User: The target is the acyl-coenzyme A thioesterase THEM4 from Chloroflexota: MSRDGAPPPRMCYGCGAENEHGLHMEFRREGDRTVCDFTPVEFTQGYPGRMHGGVVSTMIDEAMGWAVYHSKKWGTTARLAVRYRRPVDLSSRLRVEAWITNERHRLIELRAQVRDESGQLLADSEGTYMLLDPRTASMLSALARHVGREDAPEVVP

The starting design is a 66-residue minibinder: NSNDEDDEAALFILQQYIEIAKNAIEILRRELRKGGGDIEELERLLKQAEEDLREYQEDYEYWANQ

This is the structural model for those sequences.
Amino acid sequence: MSRDGAPPPRMCYGCGAENEHGLHMEFRREGDRTVCDFTPVEFTQGYPGRMHGGVVSTMIDEAMGWAVYHSKKWGTTARLAVRYRRPVDLSSRLRVEAWITNERHRLIELRAQVRDESGQLLADSEGTYMLLDPRTASMLSALARHVGREDAPEVVP
Amino acid sequence: NSNDEDDEAALFILQQYIEIAKNAIEILRRELRKGGGDIEELERLLKQAEEDLREYQEDYEYWANQ
């Protein structure tokens, strides 16, 4: 079943529907926030029973990217700062939220939070994205079709 | 100092966008010299890539002068 807002990256590690090794995160907009309800899976484990901190950072980065996308923009992560406040138990159901706080000259500033079902803050973050013009993405896609993917320039979010 | 870090990140990312546009321009010019394929589409893509390059270079100069 295709999800609204799902079409872009099929093989994205965070949200790609066709990536068998991915997190398969699904995001929706709630007001000015981008939200994912995520149920951890065993392969996200670091220490037994706990999510790897790198996976926490991946969920946050994905949420920020989707917040940019929900605003009809595209970009790539320029900086990500994560504070890990409490361990994330694999038995927990998580709410991952991200939102834009500022924009200046193609730089988007964002914040994100990861909470459990009780509302306890597990991690939070500040990040920045540098916007890519959608016309550049369209041009690169058209060029790739014309000359083949191996020869085309690549921009990866 | 977060201002310096954002300036550095912006310059790094914009340099990548500039290189991507330059590479696209080189590929497009090569394809046009071959004379095959959809000439009108290739010329449209070249014009777009040249506009993109110009815009990213202007943004690069903005961040470089902060």
């Amino acid at each position: 079943m295709s999800r609204d807002g799902a079409p872009p990256p099929r093989m994205c590690y965070g949200c790609g529907a066709e990536n068998e090794h991915g997190l398969h995160m699904e995001f929706r907009r709630e007001g000015d926030r981008t939200v994912c309800d995520f149920t951890p899976v065993e392969f996200t484990q670091g220490y037994p029973g706990r999510m790897h901190g790198g996976v926490v950072s991946t969920m946050i980065d994905e949420a920020m990217g989707w917040a940019v996308y929900h605003s009809k923009k595209w970009g790539t992560t320029a900086r990500l700062a994560v504070r890990y406040r409490r361990p994330v138990d694999l038995s927990s159901r998580l709410r991952v939220e991200a939102w834009i706080t500022n924009e200046r000259h193609r730089l988007i500033e964002l914040r994100a939070q990861v909470r459990d079902e009780s509302g306890q803050l597990l991690a939070d973050s500040e990040g920045t994205y540098m916007l890519l013009d959608p016309r550049t993405a369209s041009m690169l896609s058209a060029l790739a079709r014309h000359v083949g993917r191996e020869d085309a320039p690549e921009v990866v979010p | 100092n977060s201002n310096d870090e954002d300036d550095e990140a912006a310059l790094f990312i914009l340099q990548q966008y500039i290189e991507i546009a330059k590479n696209a321009i080189e590929i497009l010019r090569r394809e046009l010299r071959k004379g095959g394929g959809d000439i009108e589409e290739l010329e449209r893509l070249l014009k777009q890539a040249e506009e993109d390059l110009r815009e990213y270079q202007e943004d690069y100069e903005y961040w470089a002068n902060q």

Where does the binder sit?

Expert: It lays two helices across a patch of target strands, loops and helix. Binder helix 1 runs from the strand residues T76, A78, R79 and M130 to the helical residues L140, L143 and V147. Binder helix 2 returns along the target's H146, M139 and T136 to the loop holding H105 and R106. All structures and binding effects here, however believable, are computed rather than measured.

User: Tell me whether the A10W mutant gains or loses affinity for the target.

Expert: It is predicted to lose a great deal. The binder's A10, in helix 1, only grazes the target's M130, and with tryptophan there the model finds no convincing way to dock the binder. The helix probably lies too close to the target for such a large ring. The starting design remains the current lead.

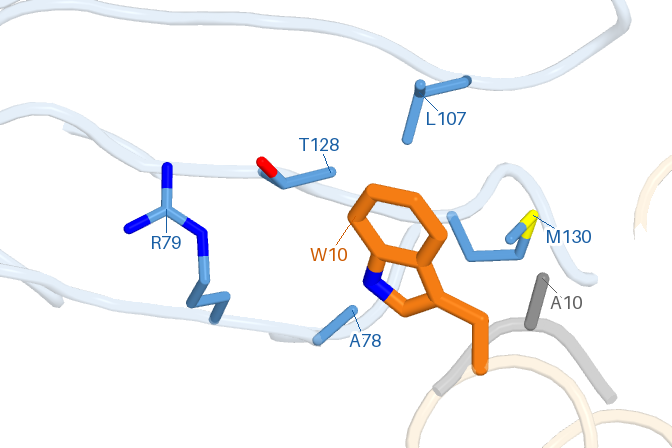
A10W near the target's A78, L107 and M130, with the old side chain gray, the new one orange and target residues blue. These views use one predicted model apiece and draw its polar contacts as dashes; the text goes by what most predictions agree on, which may be fewer bonds.

User: Does L14M undermine what the current lead already does well?

Expert: Yes, predicted binding weakens, so L14 stays. Both leucine and methionine rest against the target's M130 from helix 1. Elsewhere, binder D7 and D59 gain polar contacts, while Y56 leaves the target's R106 and W63 loses its hydrogen bond to the H105 backbone. Branched leucine may hold the helix in place better than flexible methionine.

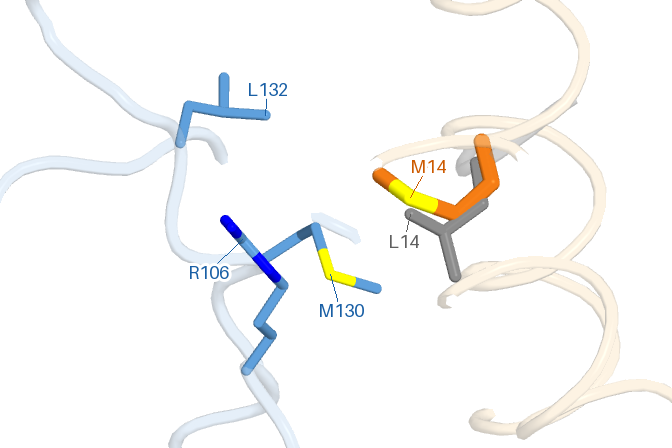
L14M with the target's R106, M130 and L132.

User: Would L42I leave the binder binding any differently from the current lead?

Expert: Yes, more weakly in the prediction. In helix 2, L42 leans on the target's H146, whereas isoleucine keeps no consistent hold on the target. Binder I20 also loses touch with the target's V155. Isoleucine branches nearer the backbone, which probably denies it leucine's reach. The change is dropped.

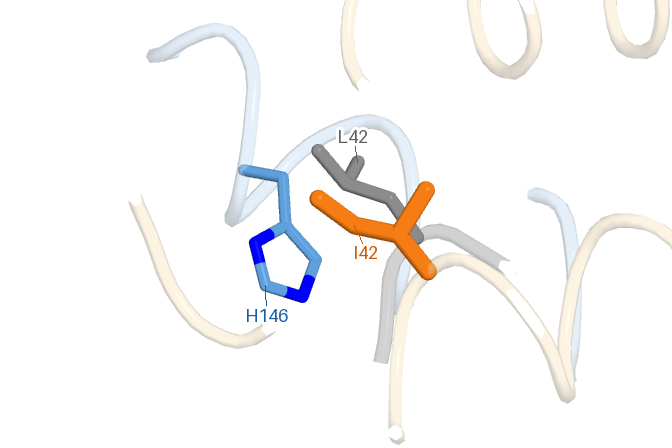
L42I beside the target's H146.

User: Tell me whether A9R gains or loses affinity.

Expert: Computed affinity falls sharply. A9 in helix 1 sits against the target's A78, methyl to methyl, and the arginine mutant yields no reliable complex. A long, charged side chain likely has no room where helix and strand approach so closely. The current lead stands.

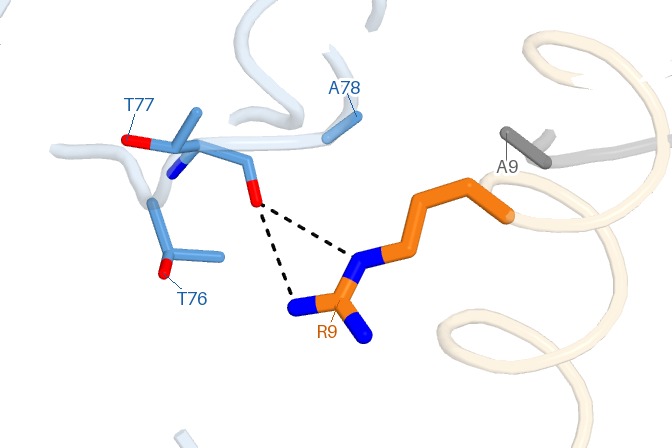
A9R against the target's T76, T77 and A78.

User: Does D6N undermine the current lead?

Expert: No, it keeps pace in the model. D6, early in helix 1, forms a salt bridge with the target's R79 and touches L107, but also lies near the negative E109. Asparagine keeps just a hydrogen bond to R79. Losing an attraction and a repulsion together may roughly cancel out. With no gain, D6 is kept.

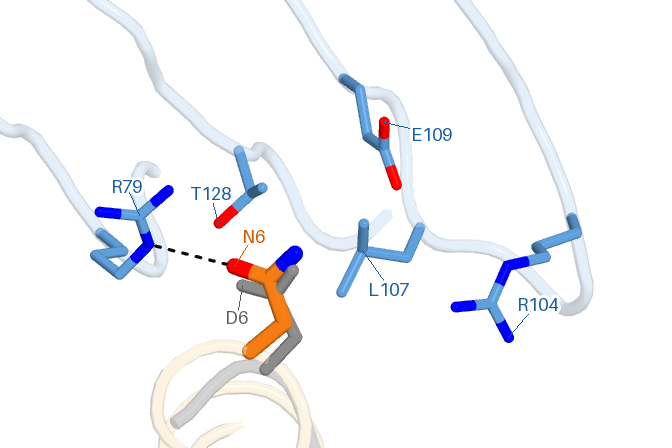
D6N among the target's R79, L107 and E109.

User: Would D6S bind any differently?

Expert: No, essentially no differently, as predicted. Serine gives up aspartate's contacts and hydrogen-bonds to the target's T128 instead. Binder D7 gains a salt bridge with the target's R104, while binder Y17 trades its M130 backbone bond and L131 contact for a contact with T136. The bridge to R79 therefore seems replaceable, but the current lead is unchanged.

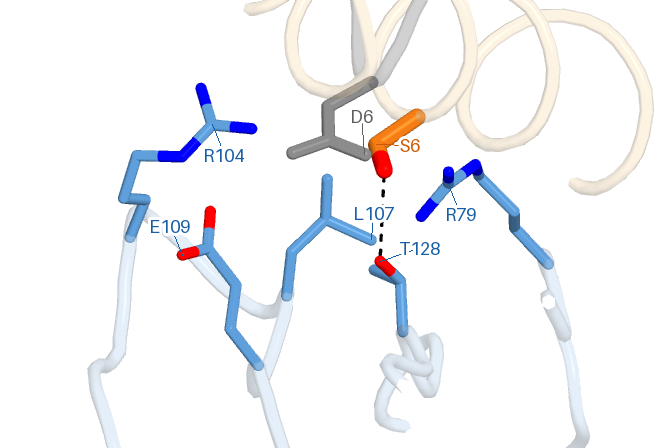
D6S with the target's R79, E109 and T128.

User: Tell me whether E55M gains or loses affinity.

Expert: It gains predicted affinity and becomes the current lead. In helix 2, E55 forms salt bridges with the target's R106 and R135, but sits near the acidic D133. Methionine lies against R106 and D133 without any charge. Binder Y17 also gains a hydrogen bond to the target's T76, though Y56 leaves R106. Exposed salt bridges are often worth little, so relieving the repulsion while adding nonpolar contact plausibly outweighs their loss.

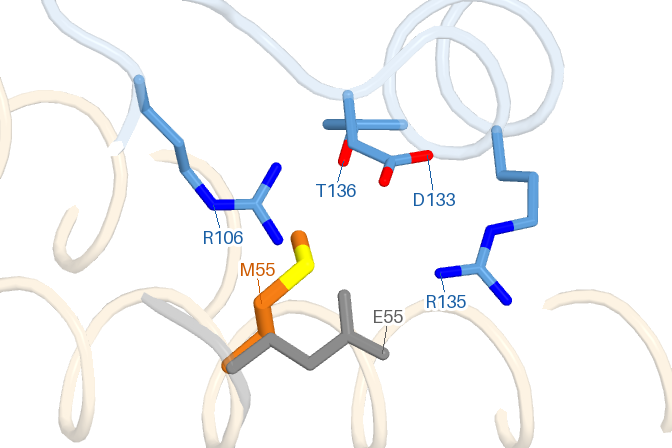
E55M near the target's R106, D133 and R135.

User: Does D6R undermine the current lead, now that it carries M55?

Expert: Yes, modelled binding is weaker, and D6 stays. Arginine replaces the bridge to the target's R79 with one to E109 and lies along L107 and T128. However, binder Y17 loses its hydrogen bonds to the target's T76 and M130 backbone, and its contact with L131. Serine also disturbs Y17 with no net penalty, so that shift may not be the whole story. Arginine's bulk, or its positive charge near R79, could contribute.

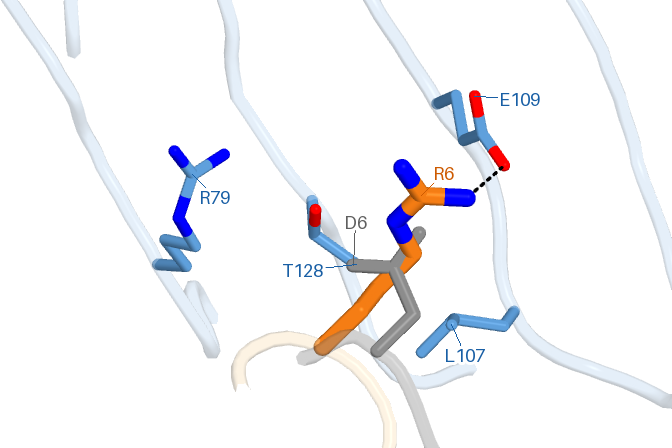
D6R among the target's R79, L107, E109 and T128.

User: Would Y62W bind any differently from the current lead?

Expert: Yes, it is expected to bind more strongly, and it joins M55 in the current lead. Near the end of helix 2, both tyrosine and tryptophan lie against the target's H105. No new partner explains the gain, but the broader indole ring may cover the histidine better.

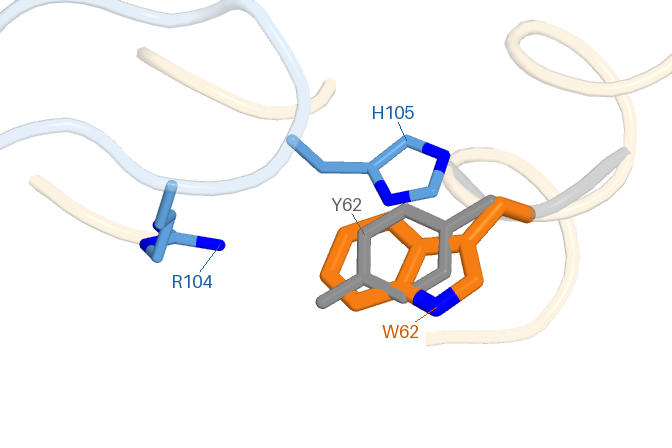
Y62W beside the target's R104 and H105.

User: Tell me whether L45R gains or loses affinity.

Expert: It suffers a large predicted loss. L45 in helix 2 nestles against the target's M139 and A142, while arginine finds no lasting partner. Binder Y17 also loses its hydrogen bonds to the target's T76 and M130, and a new bridge from binder D7 to R104 does not compensate. This nonpolar patch appears to suit leucine's shape and greasiness far better than a long, charged chain, so L45 stays.

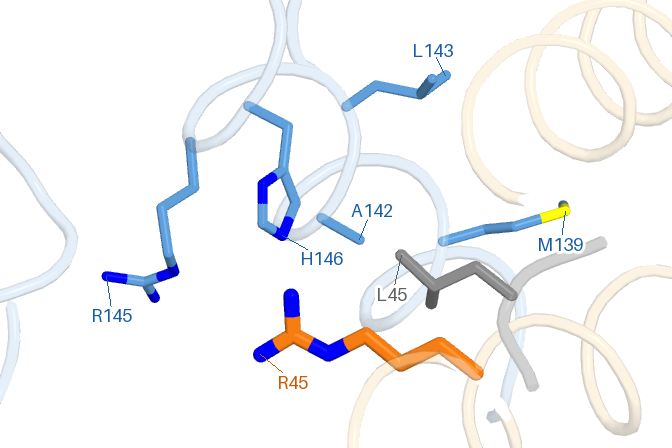
L45R facing the target's M139, A142 and R145.

User: Does D59Q undermine the current lead?

Expert: No, computed binding holds about level. D59 in helix 2 hydrogen-bonds to the target's H105 and forms a salt bridge with R106. Glutamine merely rests against R106, and binder N23 and M55 lose contacts with the target's P153 and R106, respectively. The polar bonds of D59 seem to add little overall, perhaps because water competes for them. The change is not adopted.

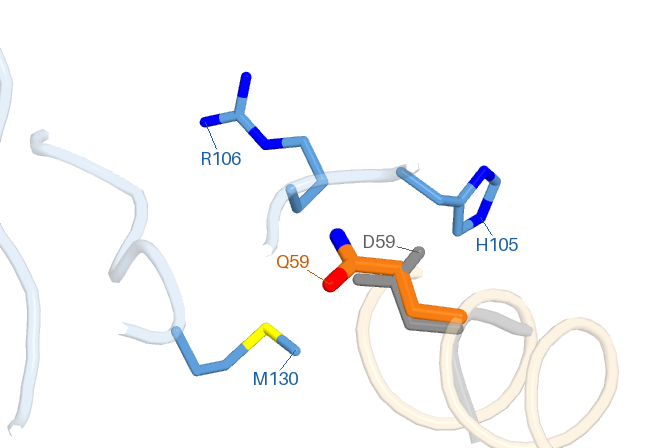
D59Q with the target's H105 and R106.

User: Would I13V bind any differently?

Expert: Yes, more strongly according to the model, so V13 enters the current lead. Valine touches the same target residues from helix 1 as isoleucine does: T76, A78 and M130. A few contacts made by binder E5, D6 and M55 even disappear, so the contacts don't explain the gain. One possibility is that a side chain shorter by one carbon lets the helix settle more comfortably on the strands.

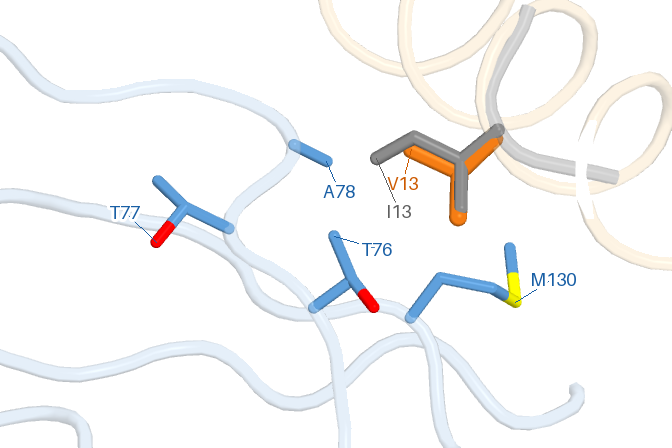
I13V against the target's T76, A78 and M130.

User: Tell me whether Q66V gains or loses affinity.

Expert: Neither; predicted affinity is about the same. Q66, the binder's last residue, lies beyond helix 2 and only brushes the target's R104. Valine makes no persistent contact. This loose end probably contributes little either way, and Q66 is retained.

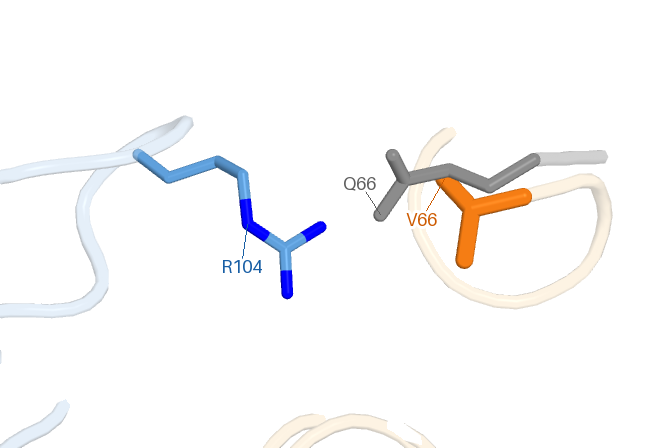
Q66V near the target's R104.

User: Does E5Q undermine the current lead?

Expert: No, it keeps pace in the prediction. At this spot early in helix 1, glutamate and glutamine both just skim the target's R79. Opposite charges that scarcely meet are probably worth little, which would explain why neutralizing E5 goes unnoticed. The current lead keeps E5.

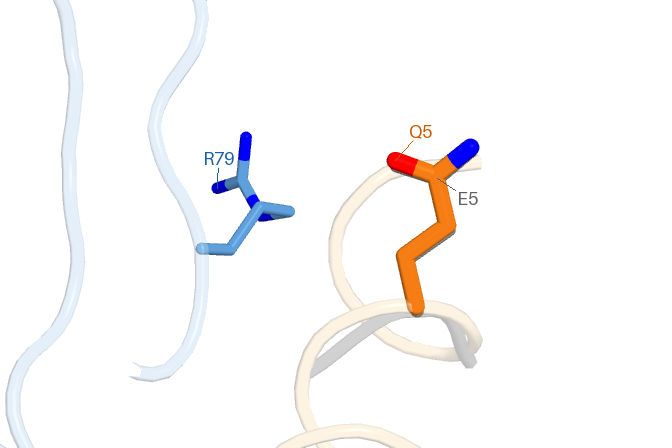
E5Q near the target's R79.

User: Would L45W bind any differently?

Expert: Yes, more weakly in the model, so L45 stays. Tryptophan keeps leucine's contacts with the target's M139 and A142 and extends to L143 and H146, and binder E31 gains a hydrogen bond to H146. But in helix 1, I20, N23 and A24 lose their respective contacts with the target's E154, P153 and M139. The large ring may wedge the neighboring helix away, costing more than it adds.

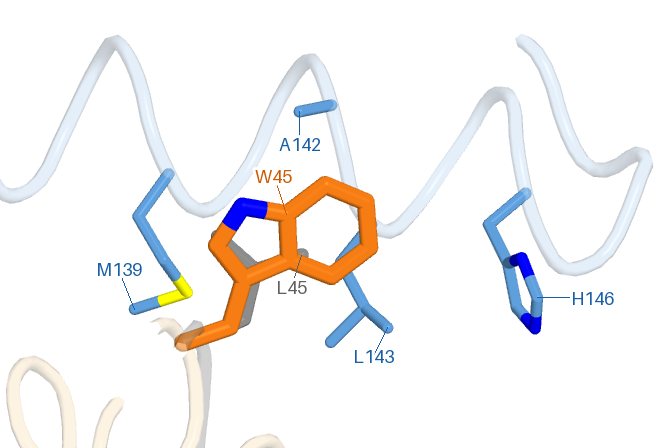
L45W against the target's M139, A142, L143 and H146.

User: Tell me whether A10V gains or loses affinity.

Expert: It loses computed affinity and is set aside. Alanine makes only glancing contact with the target's L107 and M130, while valine presses against both. Taken with the larger loss for tryptophan, this suggests that the fuller contact is crowding. Valine is also less suited to a helix than alanine.

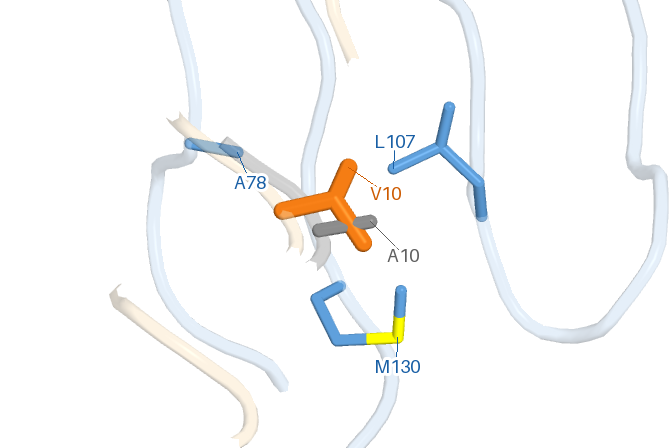
A10V with the target's A78, L107 and M130.

User: Does L28D undermine the current lead?

Expert: Yes, severely, as predicted. L28, late in helix 1, makes a hydrophobic contact with the target's L143, and with aspartate there no trustworthy binding arrangement emerges. Burying a carboxylate against leucine would strip away its water and offer no partner in return, which likely explains the result. L28 is kept.

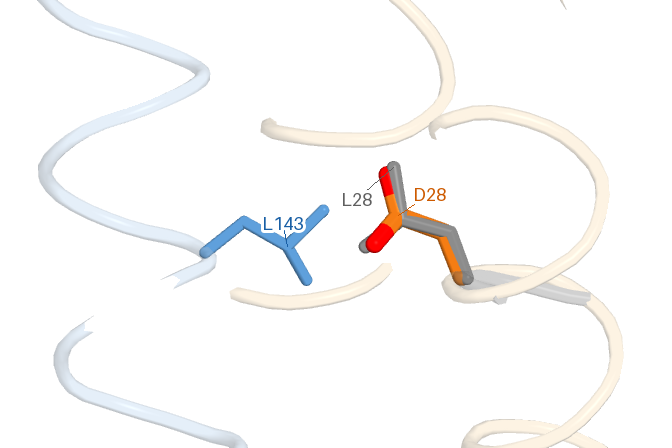
L28D, laid onto the earlier design's pose, beside the target's L143.

User: Would A9G bind any differently?

Expert: Yes, it is predicted to bind more strongly and becomes the current lead. Alanine sits against the target's A78, whereas glycine hardly reaches it. Glycine usually destabilizes a helix, and no new contact accounts for the gain. Given the result with arginine, space is probably so tight here that removing even a methyl group eases the fit.

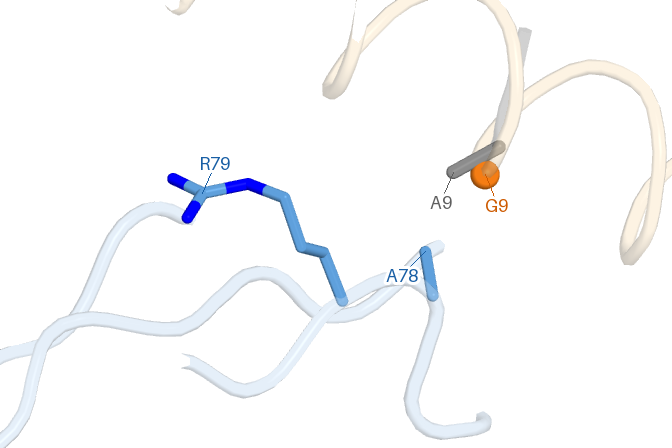
A9G beside the target's A78 and R79.

User: Which design is best overall?

Expert: The one combining A9G, I13V, E55M and Y62W: NSNDEDDEGALFVLQQYIEIAKNAIEILRRELRKGGGDIEELERLLKQAEEDLRMYQEDYEWWANQ

Its predicted binding is far better than that of the starting design, and its interface is modelled with confidence.

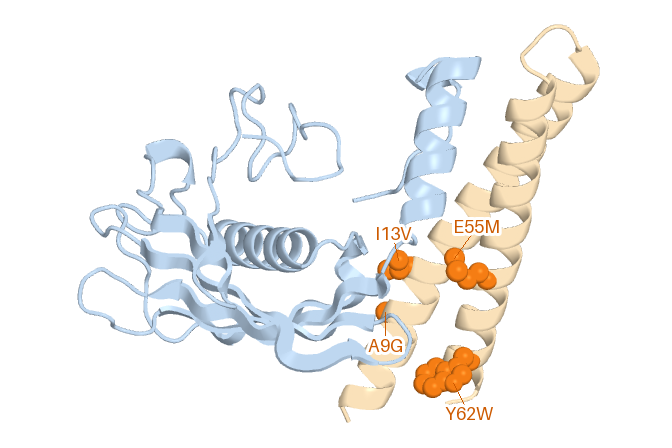
The whole final complex, with the target pale blue, the binder pale orange and the side chains that differ from the start as orange spheres.

User: What does this target want from a binder?

Expert: Where helix 1 crosses the target's T76, A78 and M130, the predictions favor small side chains: glycine at binder position 9, alanine at 10 and valine at 13, followed by leucine at 14. Binder Y17 hydrogen-bonds to the target's T76 and M130 backbone and looks central, though it is never changed itself.

Along the target helix bearing M139, A142, L143 and H146, the predictions favor keeping leucines at binder positions 28, 42 and 45. Farther along helix 2, they favor uncharged methionine at 55, beside the target's D133, and tryptophan at 62, against H105. Binder D52, Y56 and W63 supply hydrogen bonds in this region, but their importance is untested.

Binder positions 5, 59 and 66 tolerate the replacements tried, and position 6 accepts small polar residues but fares worse with arginine. Above all, the predictions argue against extra bulk at 9, 10 and 45, and against charge at 28 and 45. An added contact or salt bridge is no guarantee of better predicted binding on this surface, where a close, uncrowded fit seems to matter more.